User: How can a binder cover exposed hydrophobic side chains while also satisfying the charged groups scattered among them? That is the problem on this universal stress protein from Rubrobacter, and I have a helical minibinder to start from.

Target: MSGRILAAVDGSGEADAAAGVAAEISAATGSELHVAFALPTDPIAPFPFTREEWAAQNDRARRAARQFVDEKAAELEAAGVTLKDAHLVLGEPQKEIVRLGEELDAGLVVVGSRGLGGLARALTGSVSEAVVRHAHCPVLVVRERGRGRGTGGEEVGEKSGTMPVGG

Starting binder: DSDKVKRELYEMMEEAIEKARSKGIDVDEPFEELEERVREENGGEPHFSAAALLLLFALFMRVLREQYEKRKRRNQ

Reply: All structures and outcomes here are computed predictions, not measurements. Mutations always refer to the binder, and each mutant is compared with the working design, the best so far.

User: What does A51→G do? This helix 3 alanine rests against target D10 and F68.

Reply: The mutant is predicted to bind more tightly and becomes the working design. Glycine only grazes those residues, while binder L54 gains contact with target F68. Removing the methyl may let the helix settle closer.

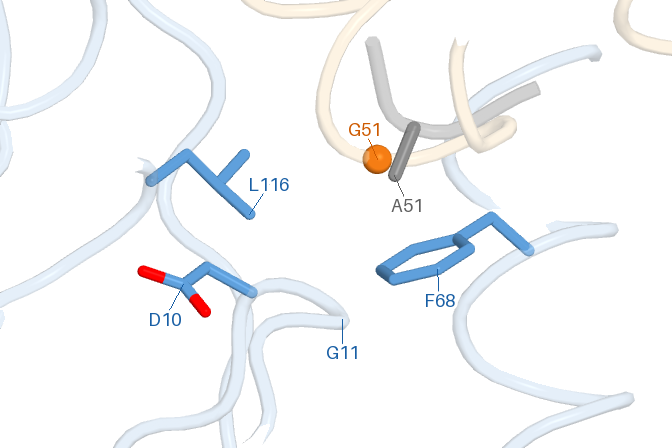
A51→G near target D10, F68 and L116, with the old side chain gray, the new orange and target residues blue. Only one of the repeated predictions is pictured each time, with dashes for its possible hydrogen bonds; the text counts only contacts that most of the models share.

User: And L55→F, where leucine meets target F37, P40 and L116?

Reply: Predicted binding is essentially unchanged, so leucine stays. The ring reaches target P93 and L119 but leaves F37, apparently an even trade.

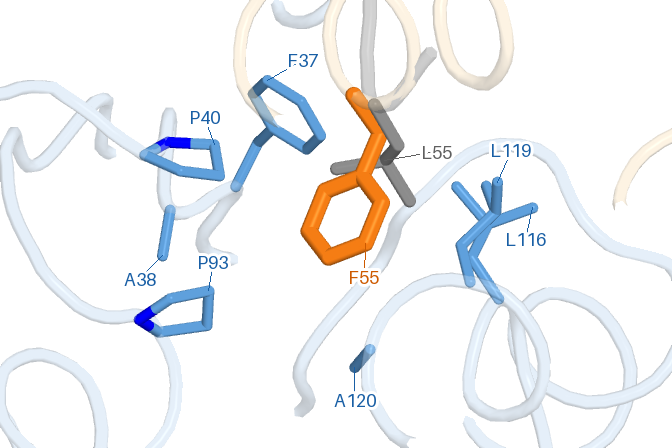
L55→F among target F37, P40, P93, L116 and L119.

User: What about S2→E, E8→K, K23→V and L59→I? The old residues touch target E71, R60, F47/P48 and L119/L123, respectively.

Reply: This combination underperforms in silico. Binder K8 loses the salt bridge to target R60, and E2 puts a negative charge beside target E71. Either could hurt, though neither is tested alone here.

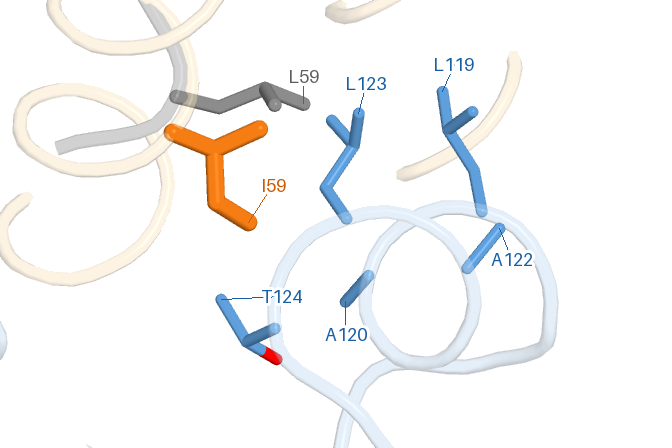
L59→I beside target L119, A120, L123 and T124.

User: Suppose S2→E comes with K23→I, L59→A and R65→F. Binder R65 forms a salt bridge with target D42 and a hydrogen bond to the I44 backbone.

Reply: The mutant is predicted to bind more weakly, in a shifted pose. Phenylalanine can make neither polar bond and finds no steady partner, a plausible cost alongside the repulsion at target E71.

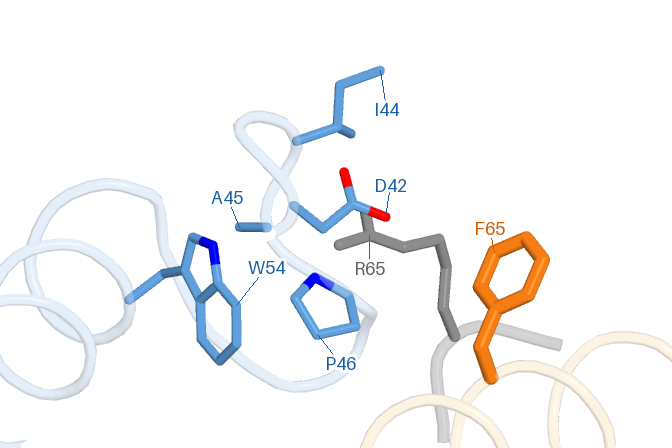
R65→F near target D42, I44 and P46.

User: What if E8→Y alone replaces the glutamate paired with target R60?

Reply: It underperforms badly in silico. No reliable pose emerges, so new contacts cannot be read, but the result suggests that an acid matters here.

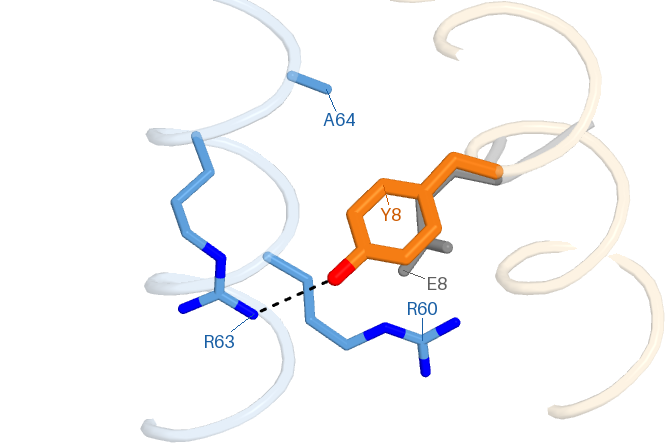
E8→Y near target R60, R63 and A64.

User: Take K19→N, K23→F, L54→W and Y68→F. Binder K19 pairs with target E53, K23 and Y68 touch target F47, and L54 nestles among target F37, L39, A64, A65 and F68.

Reply: Weaker binding is predicted. The pose moves, N19 lacks the salt bridge, and binder V5 and L9 leave target A64. Tryptophan may be too bulky for the leucine's pocket, although the other mutations could contribute.

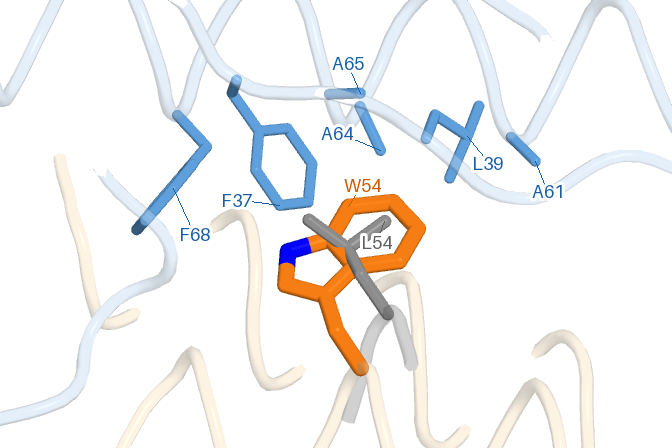
L54→W among target F37, L39, A64, A65 and F68.

User: How does M61→Y fare? Methionine lies against target F49 and W54.

Reply: It performs about equally in silico and is not kept. Tyrosine retains both contacts and adds target P46, so there seems to be room for a ring, without a clear benefit.

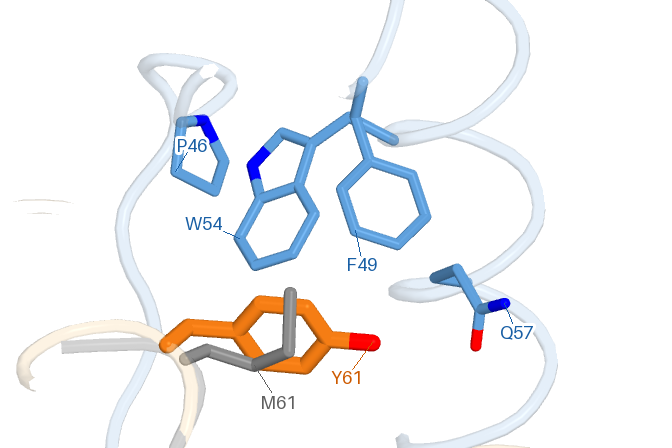
M61→Y beside target P46, F49 and W54.

User: Consider K19→Y, K23→N, M61→L and R65→Q. The old side chains line the target's loop from D42 to F49, and K19 also reaches target E53.

Reply: This mutant is predicted to bind far more weakly. Binder Y19 and Q65 hydrogen-bond to the loop's backbone, but the salt bridges to target E53 and D42 disappear. The neutral bonds probably cannot make up for them.

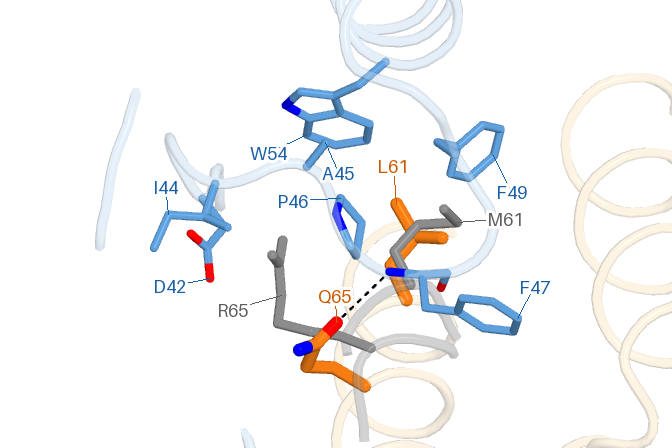
R65→Q and M61→L near target D42, P46, F47, F49 and W54.

User: And A16→V, A20→Y, A52→R and L59→A? The alanines touch target F49, P48 (barely) and L116, respectively, and the leucine touches target L119 and L123.

Reply: The mutant outperforms the working design by a wide margin in silico, and all four mutations carry forward. Binder Y20 covers target F47 and P48 and hydrogen-bonds to the F47 backbone, while R52 reaches target G11 and S12. V16 keeps F49, and A59 keeps only L123. Filling space the alanines leave open may explain the gain, but no single mutation can be credited.

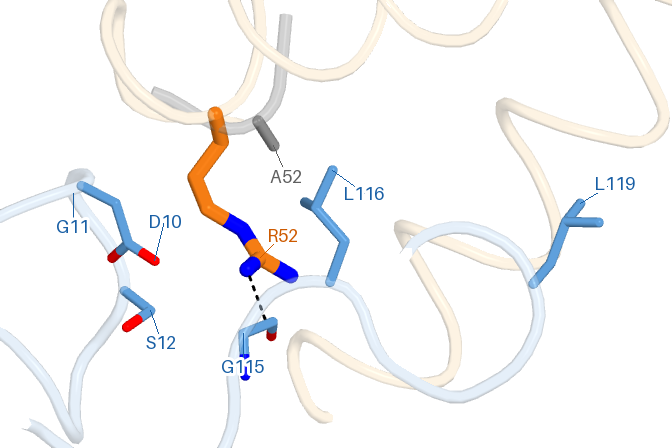
A52→R near target G11, S12 and L116.

User: What follows from D1→S, E8→D, V38→F and F57→K? Binder E8 pairs with target R60, F57 touches target W54, and the other two lack steady partners.

Reply: Tighter binding is predicted, making this the working design. Binder D8 preserves the salt bridge, F38 meets target A120, and K57 and the S1 backbone hydrogen-bond to target Q57 and Q67, respectively. Adding contacts while retaining the acid probably helps.

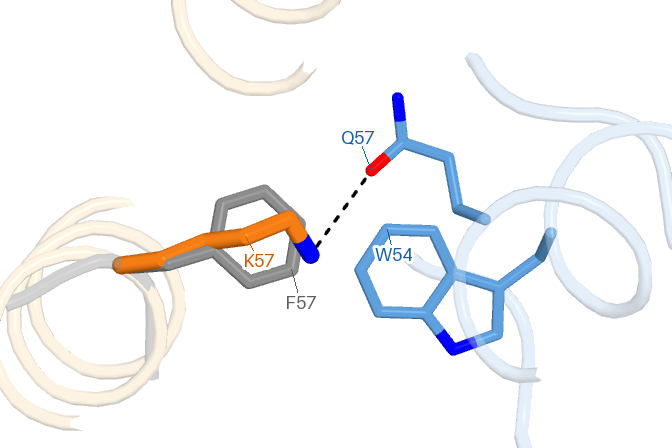
F57→K beside target W54 and Q57.

User: Now D8→W, E15→Q, K57→Q and R65→F? Binder D8 and E15 pair with target R60, K57 bonds to target Q57, and R65 pairs with target D42.

Reply: In silico, it underperforms severely. Binder W8 lies against target R60, R63 and A64, and F65 against P46, but both glutamines lose steady contact. Packing seems a poor substitute for the lost polar bonds.

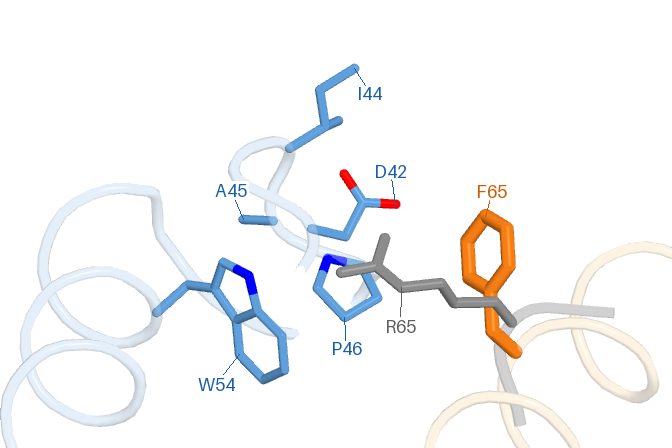
R65→F near target D42, I44 and P46.

User: What about A50→V, where alanine touches target F68?

Reply: Predicted binding stays about level, and alanine remains. Valine keeps that contact, but the pose shifts and binder F38 leaves target A120, so the extra bulk seems to add nothing overall.

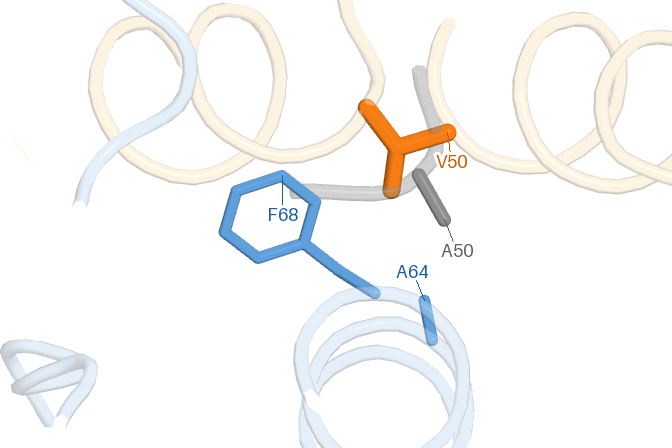
A50→V near target A64 and F68.

User: How about K23→I, E41→R, L55→F and E69→R? Binder K23 touches target P48, E41 bonds to the target L119 backbone, L55 meets target D10, F37 and P40, and E69 has no steady partner.

Reply: The mutant is predicted to bind much more weakly. Binder R41 loses the backbone bond and approaches target R114, and binder R65 loses its bond to target I44. Since L55→F alone is neutral on an earlier design, charge repulsion is a likelier suspect.

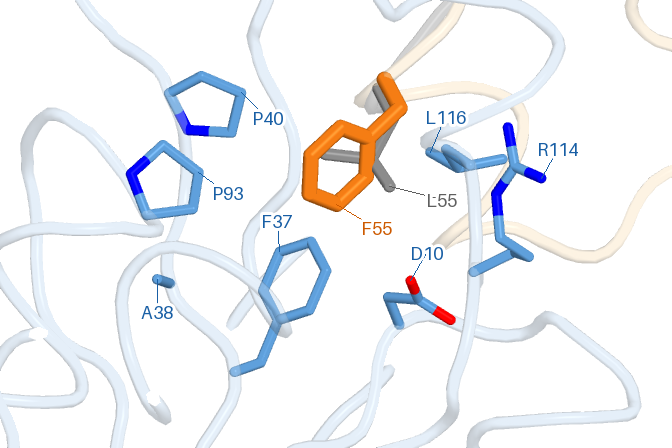
L55→F among target D10, F37, P40, P93 and L116.

User: Take M12→W, K57→L, M61→L and R65→Y. Binder M12 spans target Q57, R60 and A61, K57 bonds to target Q57, M61 touches target P46 and W54, and R65 holds target D42 and I44.

Reply: It underperforms heavily in silico. Binder positions 12, 15 and 57 all lose their hydrogen bonds to target Q57, and Y65 retains only target P46. Stripping both polar sites probably contributes.

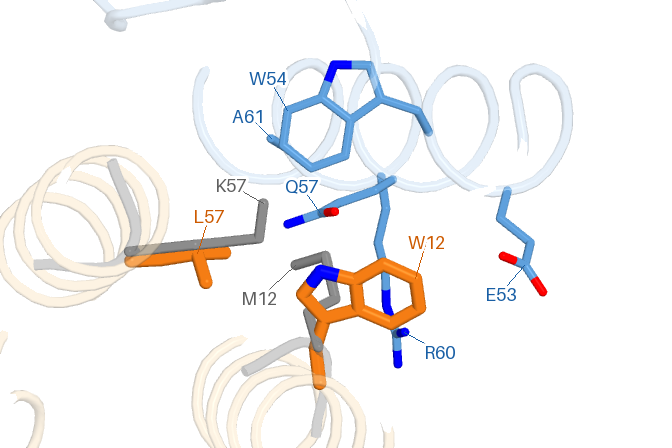
M12→W and K57→L near target W54, Q57, R60 and A61.

User: And M12→W with K19→S, E41→Y and M61→Q? Besides the methionine contacts, these involve K19's salt bridge to target E53 and E41's bond to target L119.

Reply: Far weaker binding is predicted. Both bonds vanish, the pose shifts, and binder V5 and L9 leave target A64. Tryptophan may crowd helix 1, though its effect is not isolated.

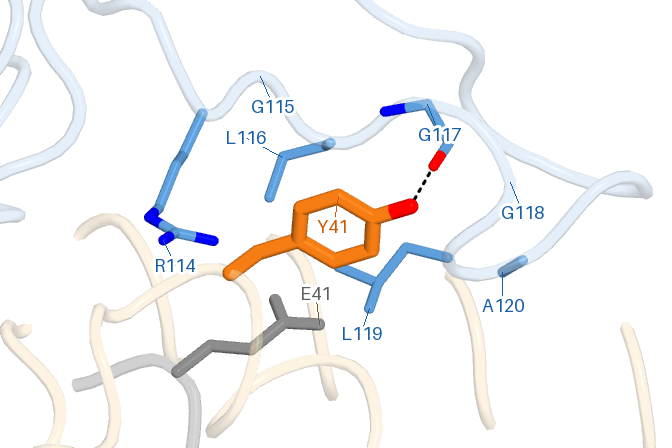
E41→Y beside target G115, G117 and L119.

User: What of S1→Q, V5→E, V16→L and Y20→E? The old residues contact target Q67, A64/Q67, F49 and F47/P48, respectively.

Reply: This mutant underperforms drastically in silico, with no dependable pose. Putting two acids against largely nonpolar surfaces may be responsible, but there are no contacts to confirm it.

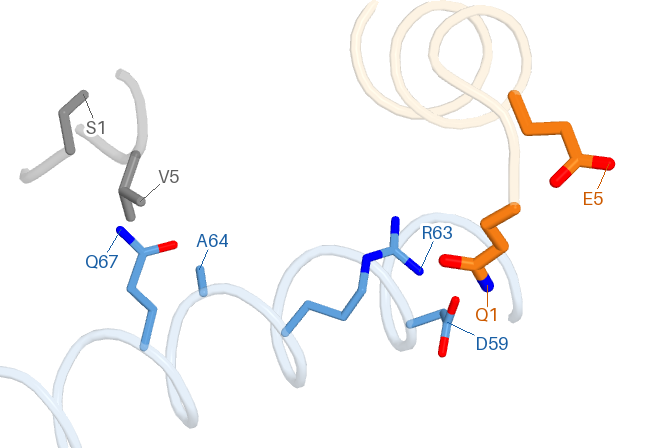
V5→E and S1→Q near target R63, A64 and Q67, with the mutant laid onto the working design's pose.

User: And S2→R, where serine just brushes target Q67 and E71?

Reply: Predicted binding hardly changes, so serine stays. Arginine forms salt bridges with target E71 and E75, but such pairs at an exposed edge may barely repay the cost of displacing water.

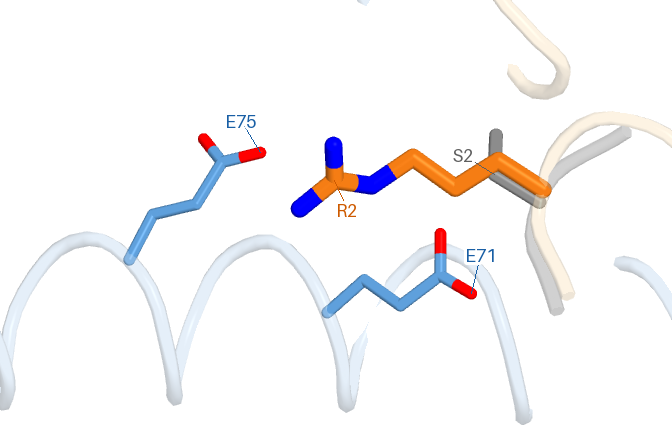
S2→R beside target E71 and E75.

User: Which design comes out best, and what does this target want?

Reply: The best is predicted to bind far more tightly than the start. It carries D1→S, E8→D, A16→V, A20→Y, V38→F, A51→G, A52→R, F57→K and L59→A.

Final binder: SSDKVKRDLYEMMEEVIEKYRSKGIDVDEPFEELEERFREENGGEPHFSAGRLLLLKAAFMRVLREQYEKRKRRNQ

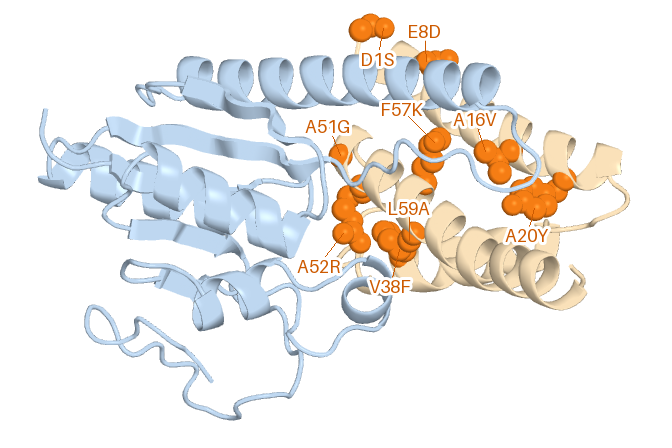
The final complex, with the target pale blue, the binder pale orange and side chains that differ from the start as orange spheres.

The predictions favor a nonpolar center: binder L54 and L55 against target F37, L39 and P40, with glycine at binder position 51 nearby. Binder V5, L9 and M12 cover the target helix around A61 and A64, while V16 and Y20 cover the F47 to F49 loop.

Around this, they favor matched polar groups: acids at binder positions 8 and 15 for target R60, K19 for target E53, K57 for target Q57, R65 for target D42 and the I44 backbone, and E41 for the L119 backbone. Most of this evidence comes from grouped mutations, with the acid at position 8 the best supported individually.

They disfavor mutants that trade these polar partners for rings, bring like charges together, put acids on nonpolar patches or place tryptophan at binder position 12 or 54. Extra bulk at positions 50, 55 and 61 brings no predicted gain.